# Substitutions in a minibinder against a DUF3795 protein

The target is a DUF3795 domain-containing protein from Candidatus Thorarchaeota.

Target sequence: MTESTIAYCGLDCATCPAHLAWKNDDDKLRKKQAAEWGSPDYPITAEEINCVGCKVDAEPKFKFCAACGVKSCASERGVETCAHCDDYGCDTLEGWLQQAGDELRQKLEKMRAAL

Starting binder sequence: HHHHKNRKKRREAMELITRIIINTIKEIITIIIEGIENGEEETIEETLEKIRKAMMKAMMHIEMTIAAAA

Structure prediction before any mutation:
């Protein structure tokens, strides 16, 4: 069983501000994170900072979940994470990792090597 | 195909995406200039991390805009 907090892309929901804000009903964190993730061109409200987790079939989810290609692909294939996928290193995952950073890439590499 | 409601949504989405891209480019240029001006106080690695964060936020906003218009 995958830890309930590890997302398809390898990110840990336990450290995700949207998940923590929802889980703890923390309006202070919501305001802080809305200011950080939003911009004048794409404002994000404190009320939008909620997420049960991308692997949970329930609401609420942060609005990026609907746009996340990694979540869409991994869930359709039925893999636990991208590290568990036979097509590991595909263009969808690579595009995400280019933005998410090398720490996440290294985490996925370690997960895959341990399989 | 005659999807007039979708055409308005796509035009509005493209206009927003254009603004996001332009303002992100301006932000990146500012980050680069400030990194050069503060070179002894800020490493190249710190400047690159600021750029990565700006790009990630812009890409997330763009992807959400595209999904909302689909």
């Amino acid at each position: 069983m995958t830890e309930s907090t590890i997302a398809y892309c390898g990110l840990d929901c336990a450290t995700c501000p949207a998940h923590l804000a929802w889980k703890n009903d923390d309006d202070k964190l919501r305001k802080k994170q809305a200011a950080e993730w939003g911009s004048p061109d794409y404002p994000i409200t404190a009320e939008e900072i909620n997420c049960v987790g991308c692997k949970v079939d329930a609401e609420p989810k942060f609005k990026f979940c609907a746009a996340c290609g990694v979540k869409s692909c991994a869930s359709e294939r039925g893999v636990e994470t991208c590290a568990h996928c036979d097509d590991y290193g595909c263009d969808t995952l690579e595009g995400w990792l280019q933005q998410a950073g090398d720490e996440l890439r290294q985490k996925l590499e370690k997960m895959r090597a341990a399989l | 195909h005659h999807h007039h409601k979708n055409r308005k949504k796509r035009r509005e989405a493209m206009e927003l995406i254009t603004r996001i891209i332009i303002n992100t480019i301006k932000e990146i240029i500012t980050i680069i200039i400030e990194g050069i001006e503060n070179g002894e106080e800020e490493t190249i690695e710190e400047t690159l991390e600021k750029i990565r964060k700006a790009m990630m936020k812009a890409m997330m906003h763009i992807e959400m805009t595209i999904a909302a218009a689909a």

All structures and binding outcomes described here are computed predictions, not laboratory measurements.

Trial 1. H61K and T65V alter the binder's second helix. His61 hydrogen-bonds to the backbone of target Trp37 and rests against Gly38 and Tyr42, while binder Thr65 only grazes that tyrosine. The pair is predicted to bind far worse than the starting design, which remains the incumbent. No reliable bound arrangement emerges, possibly because a flexible lysine cannot reproduce the ring's combination of packing and hydrogen bonding.

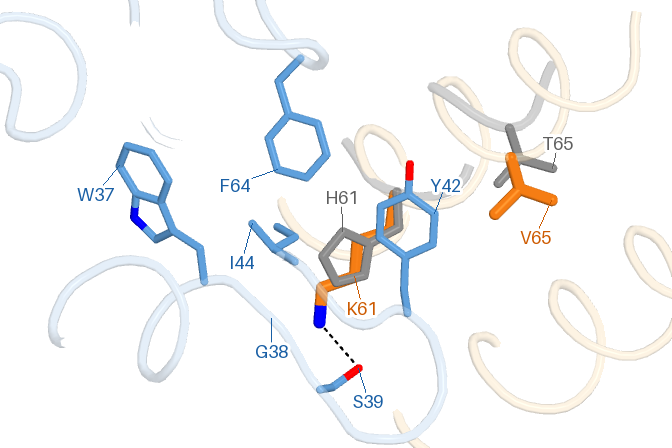
H61K and T65V, with old side chains in gray, new ones in orange, and target residues including Trp37, Gly38 and Tyr42 in blue. Here and below, any dashes link polar atoms that lie close in one sampled model; the text counts only contacts that most of the models share.

Trial 2. R52A removes an arginine that hydrogen-bonds to the backbone of target Gln99 and Ala100 and touches Gly101. M64I replaces a methionine lying against target Tyr42, Lys63 and Phe64. The predicted effect is strongly negative, and the binder cannot be placed with confidence. Lost hydrogen bonds, a poorly fitting branched side chain, or both could be responsible.

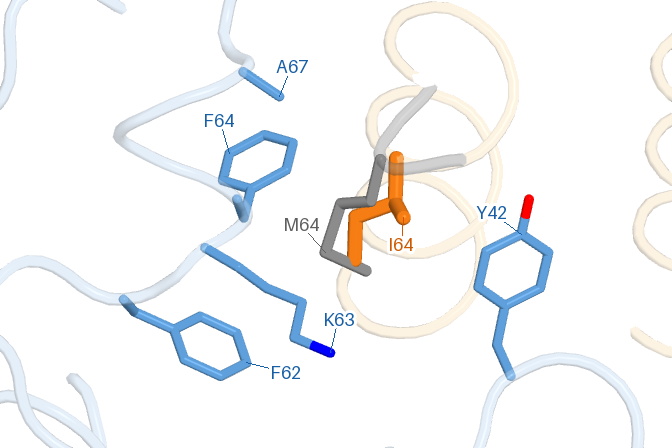
M64I beside target Tyr42, Lys63 and Phe64.

Trial 3. M56S and M59F replace two methionines, the first contacting target Trp96, Gln99 and Ala100, the second Gln99 alone. Predicted binding is essentially unchanged, and the incumbent stays. Both new residues touch only target Gln99. Either the contacts lost with the small serine matter little, or the phenylalanine compensates for them.

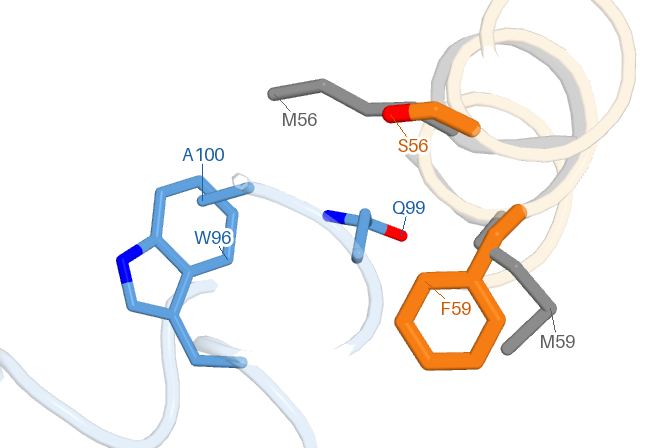
M56S and M59F with target Trp96, Gln99 and Ala100.

Trial 4. K57H, H61L, E63F and T65V come together. Binder Lys57 hydrogen-bonds to the backbone of target Glu36 and Gly38 and leans on Trp37, whose backbone bonds to binder His61. Binder Glu63 brushes target Phe64 and Ala67, and binder Thr65 brushes target Tyr42. The variant underperforms severely in silico and has no dependable placement. Leucine cannot form a side-chain hydrogen bond and histidine is shorter than lysine, so the backbone bonds are plausibly disrupted.

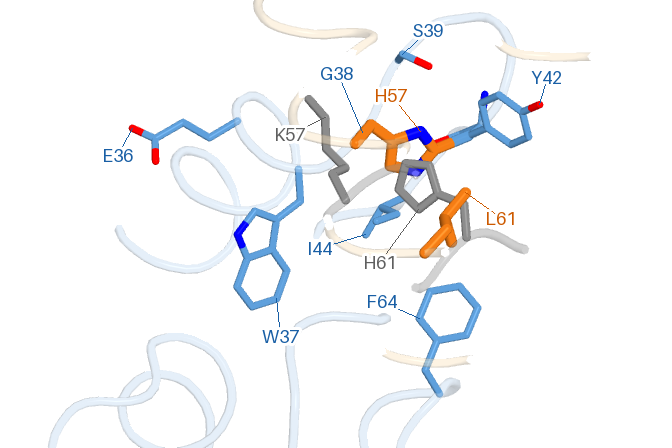
K57H and H61L near target Glu36, Trp37, Gly38 and Tyr42.

Trial 5. M60A and M64I change two methionines that meet target Phe64, the second also reaching target Tyr42 and Lys63. Together they are predicted to impair binding greatly. The modelled complex is uncertain, but a short alanine and a branched isoleucine may cover the aromatic ring less well than two long, pliable chains.

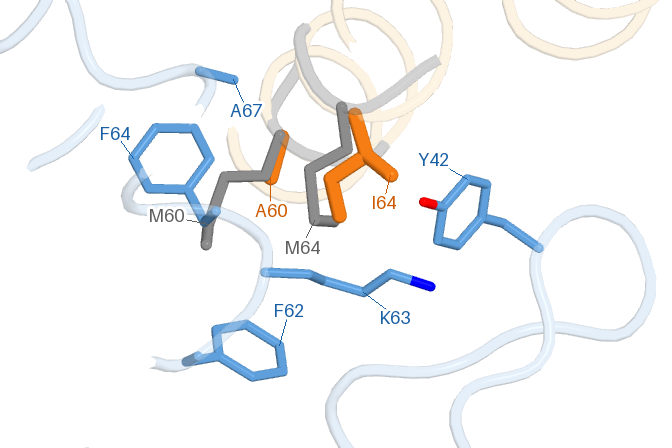
M60A and M64I laid onto the incumbent's pose, near target Tyr42, Lys63 and Phe64.

Trial 6. L16E changes a first-helix leucine resting on target Asp41, and M60F changes a methionine on target Phe64. This design is predicted to bind much worse, with no well-defined pose. Glutamate could repel the target aspartate, and a rigid ring may not fit where the methionine does.

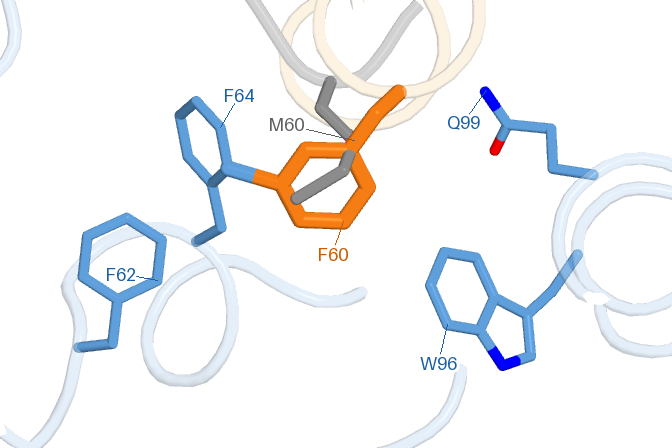
M60F among target Phe62, Phe64, Trp96 and Gln99.

Trial 7. M56W replaces the methionine against target Trp96, Gln99 and Ala100, while H61V replaces the histidine bonded to the backbone of target Trp37. A large negative effect is predicted, and the binder's position becomes unclear. Valine cannot keep that bond, and tryptophan may crowd the neighboring target residues.

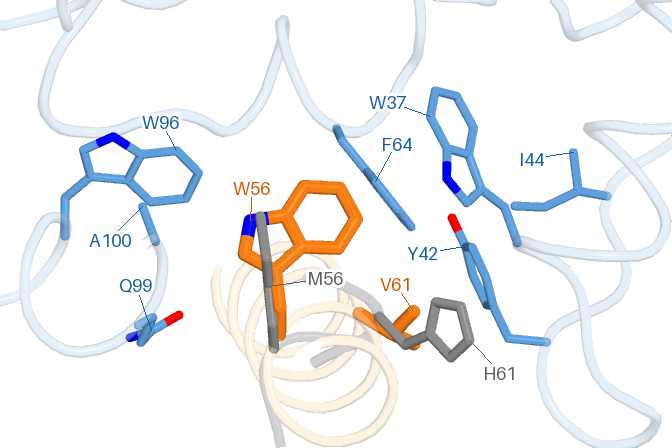
M56W and H61V with target Trp37, Tyr42, Trp96 and Gln99.

Trial 8. M55N alters a residue that skims target Gln99, and M60D alters one that sits against target Phe64. The substitutions are predicted to diminish binding sharply, leaving no trustworthy complex. Aspartate is the likelier cause, since burying a charge against a nonpolar ring is costly.

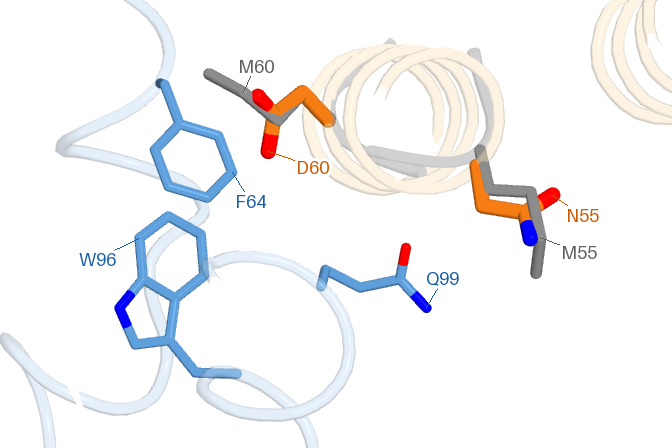
M55N and M60D laid onto the incumbent's pose, with target Phe64, Trp96 and Gln99.

Trial 9. E15K reverses a charge at a position with no persistent target contact, and M59F replaces a methionine touching target Gln99. The pair is predicted to improve binding and becomes the incumbent. Binder Phe59 reaches target Trp96 as well as Gln99, while binder Lys15 makes no lasting contact. Elsewhere, binder Arg52 loses contact with target Gly101, and binder Lys57 loses its bonds to target Glu36 and Gly38. Aromatic packing may outweigh those losses, though the charge change could also contribute. The same phenylalanine does not reach the tryptophan in trial 3, so it may need binder Met56 beside it.

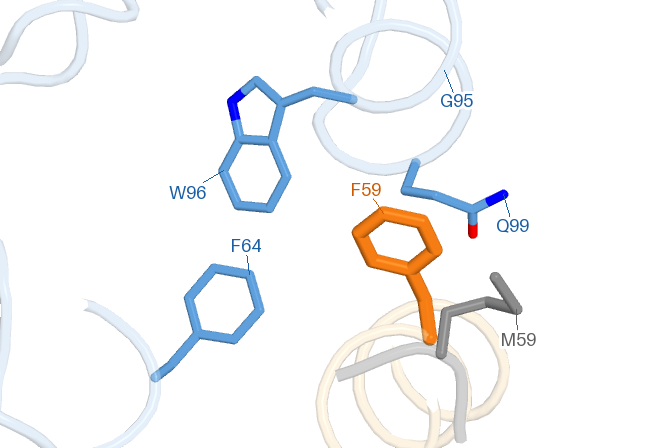
M59F with target Phe64, Gly95, Trp96 and Gln99.

Trial 10. E63Q neutralizes a glutamate that now rests on target Phe64, and T65V replaces the threonine grazing target Tyr42. The variant performs about as well as the incumbent in silico and is not kept. Binder Gln63 retains the contact, Val65 settles against the target tyrosine, and binder Lys57 regains its bond to target Glu36. These added contacts bring no evident advantage here.

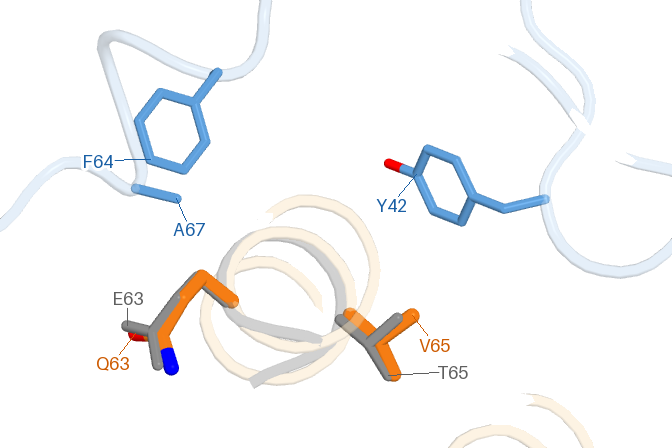
E63Q and T65V beside target Tyr42, Phe64 and Ala67.

Trial 11. M55K and T65S change residues in marginal contact with target Gln99 and Tyr42, respectively. The predicted effect is neutral, so neither is carried forward. The lysine brushes target Gln98 and Gln99, and the serine stays at the fringe of target Tyr42, which suggests that both positions are exposed enough to accept polar groups.

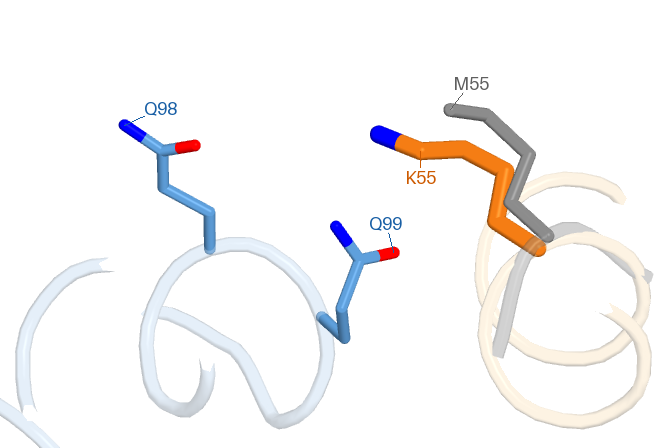
M55K next to target Gln98 and Gln99.

Trial 12. K57R replaces the lysine lying on target Trp37, and F59L the phenylalanine against target Trp96 and Gln99. The design is predicted to bind far worse. Arginine keeps the lysine's contact, but leucine has no stable partner. Binder Met56 also loses target Trp96 and Ala100, and binder Ala67 parts from target Ala67. This pattern suggests that the ring helps seat the surrounding helix, although the arginine may share responsibility.

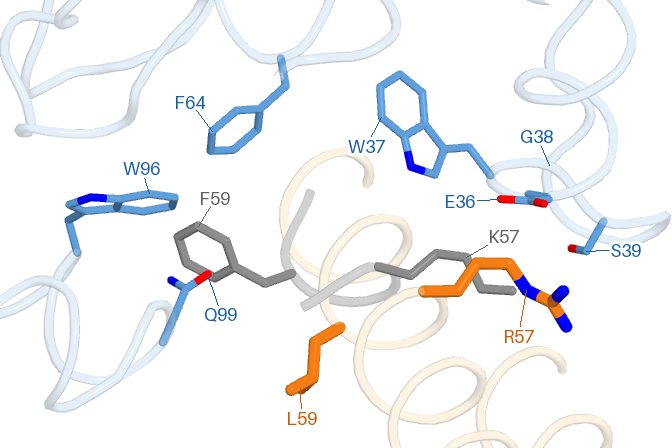
K57R and F59L with target Trp37, Trp96 and Gln99.

Trial 13. T30R, E40G, M55R and E63Q are combined. Binder Thr30, in the first helix, and Glu40, in a loop, lack persistent target contacts; binder Met55 skims target Gln99, and binder Glu63 meets target Phe64. The set outperforms the incumbent in silico, and all four are carried forward. The first two positions still lack steady contacts, the new Arg55 brushes target Gln98 and Gln99, and binder Gln63 stays on the target ring. Binder Lys57 recovers its bond to target Glu36, but it also does so in the neutral trial 10. The contacts therefore do not explain the gain, which might reflect greater positive charge or a more flexible loop.

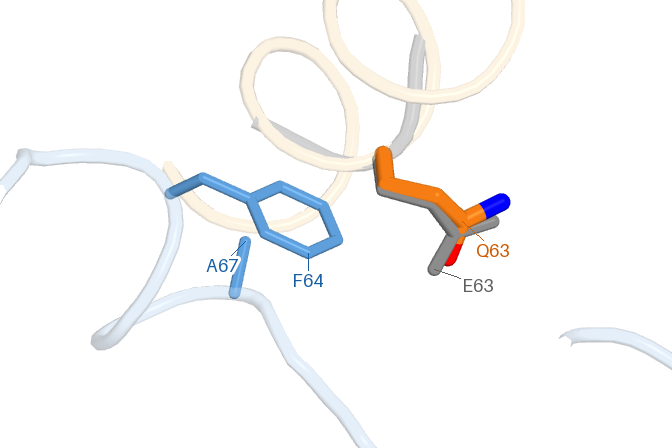
E63Q beside target Phe64 and Ala67.

Trial 14. R19M replaces an arginine that lies against target Asp41 and forms a salt bridge with it. R52Q replaces the one bonded to the backbone of target Gln99 and Ala100. The pair is predicted to diminish binding. Methionine hardly reaches the aspartate, and glutamine keeps only the bond to target Gln99. Either lost polar interaction could account for the decline.

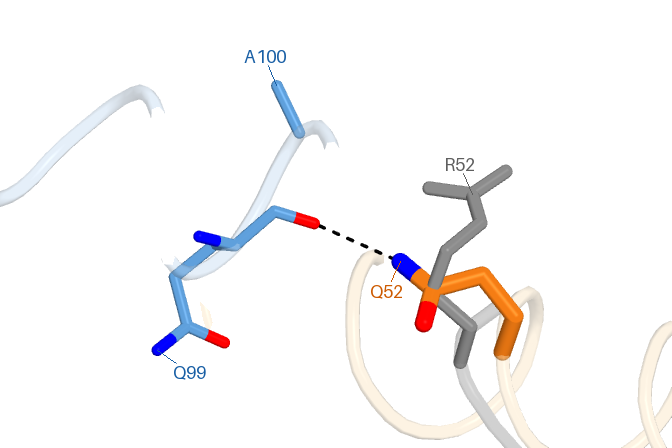
R52Q with target Gln99 and Ala100.

Trial 15. R55M restores methionine where arginine brushes target Gln98 and Gln99, and M60D again replaces a methionine on target Phe64. The variant underperforms by a wide margin in silico, without a credible pose. Because methionine at binder position 55 is compatible with earlier incumbents, the result points to the aspartate, as in trial 8.

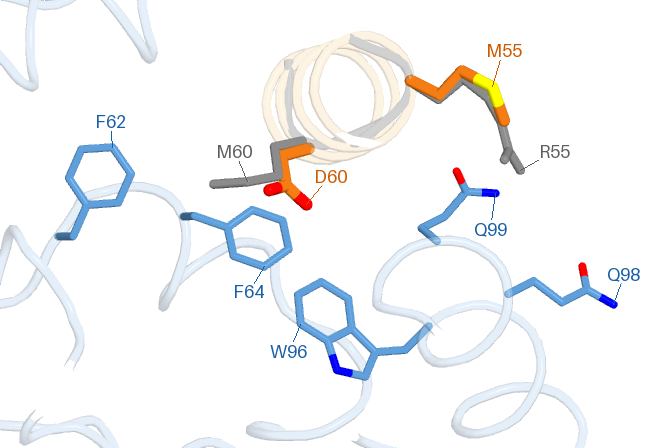
R55M and M60D laid onto the incumbent's pose, near target Phe64, Trp96, Gln98 and Gln99.

Trial 16. H1N changes the binder's first residue, which has no lasting target contact, and T65V revisits the threonine at the edge of target Tyr42. The pair is predicted to boost binding, giving a new incumbent. Asparagine finds no steady partner, while valine sits against the tyrosine ring. Exchanging a hydroxyl for a methyl plausibly suits that surface. However, the same contact accompanies no gain in trial 10, so the terminal substitution or the changed background may matter.

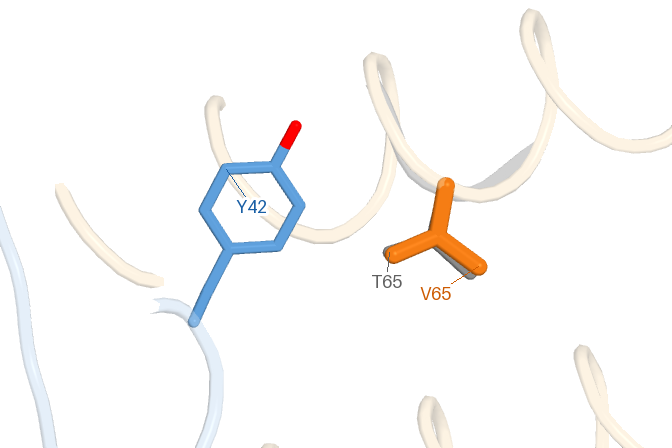
T65V beside target Tyr42.

Trial 17. R52Y replaces the arginine that bonds to the backbone of target Gln99 and Ala100 and rests on the latter. V65F enlarges the valine on target Tyr42. The predicted effect is strongly negative. Binder Tyr52 keeps only the interactions with target Ala100, and the phenylalanine scarcely meets target Tyr42. Binder Arg55 gains hydrogen bonds to target Gln99, while binder Lys57 loses one to the backbone of target Gly38. One or both rings may be the wrong shape for these sites.

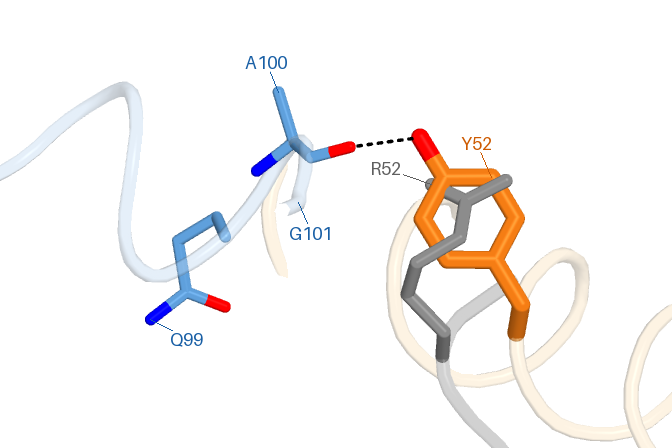
R52Y with target Gln99, Ala100 and Gly101.

Trial 18. R52I, R55H, H61Y and M64K run along the second helix. The arginines respectively bond to target Gln99 and Ala100 and brush target Gln98 and Gln99. The histidine bonds to target Trp37, and the methionine contacts target Tyr42, Lys63 and Phe64. The set is predicted to impair binding severely, and no reliable complex results. Isoleucine cannot supply arginine's hydrogen bonds, tyrosine may be too large, and lysine would bring a charge near aromatic rings and a target lysine.

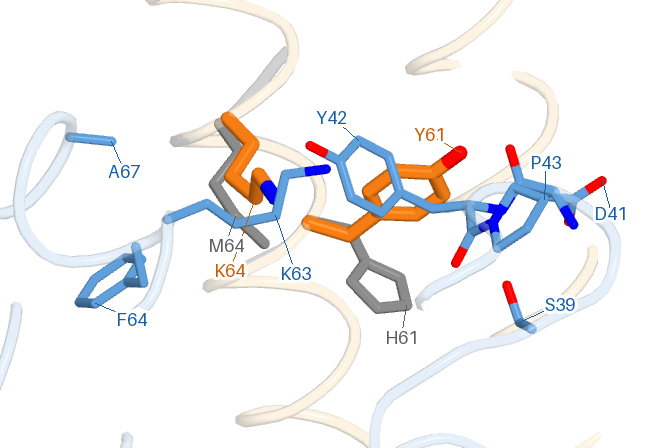
H61Y and M64K laid onto the incumbent's pose, near target Asp41, Tyr42, Lys63 and Phe64.

Trial 19. L16W, R19Q and I20A alter first-helix residues that respectively rest on, form a salt bridge with and graze target Asp41. M60I accompanies them at the contact with target Phe64. The variant is predicted to bind much worse and cannot be positioned reliably. Removing the charge pair, reshaping the first helix's surface and branching at position 60 could each contribute.

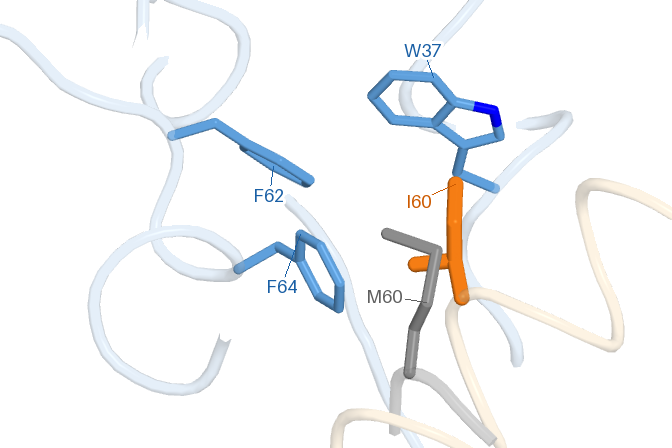
M60I among target Trp37, Phe62 and Phe64.

The best design overall is the incumbent from trial 16. It carries H1N, E15K, T30R, E40G, M55R, M59F, E63Q and T65V, has a confidently modelled interface, and is predicted to bind far better than the starting design.

Final binder sequence: NHHHKNRKKRREAMKLITRIIINTIKEIIRIIIEGIENGGEETIEETLEKIRKARMKAFMHIQMVIAAAA

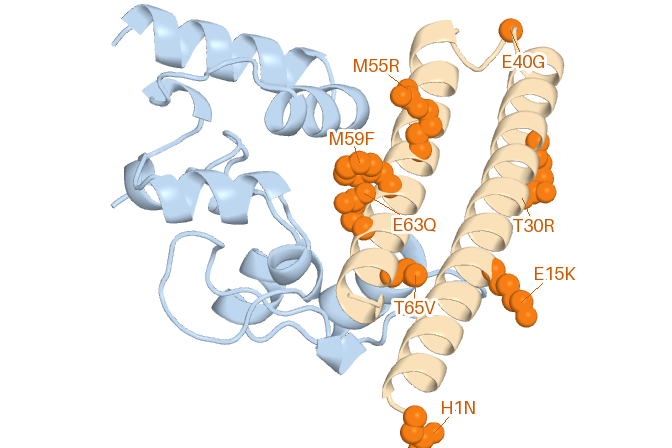
The final complex, with the target in pale blue, the binder in pale orange and side chains that differ from the start as orange spheres.

The predictions favor a binder helix that lays nonpolar side chains across target Tyr42, Phe64 and Trp96. Flexible methionines are preferred at binder positions 60 and 64, and phenylalanine at 59, perhaps supported by Met56. A compact valine suits position 65, while 55 and 63 accept polar residues.

The favored polar contacts join binder Arg52 to the backbone of target Gln99 and Ala100, and binder Lys57 and His61 to the target backbone from Glu36 to Gly38. On the binder's first helix, Leu16, Arg19 and Asn23 engage target Asp41 through packing, a salt bridge and a hydrogen bond, respectively.

The predictions disfavor every tested replacement of binder Arg52, Met60, His61 or Met64, as well as variants with glutamate at 16, a neutral residue at 19, leucine at 59 or phenylalanine at 65. Since each trial changes several residues, these preferences are inferences. Overall, the modelled results favor keeping the backbone-bonding residues and central methionines while extending the packing on target Trp96 and Tyr42.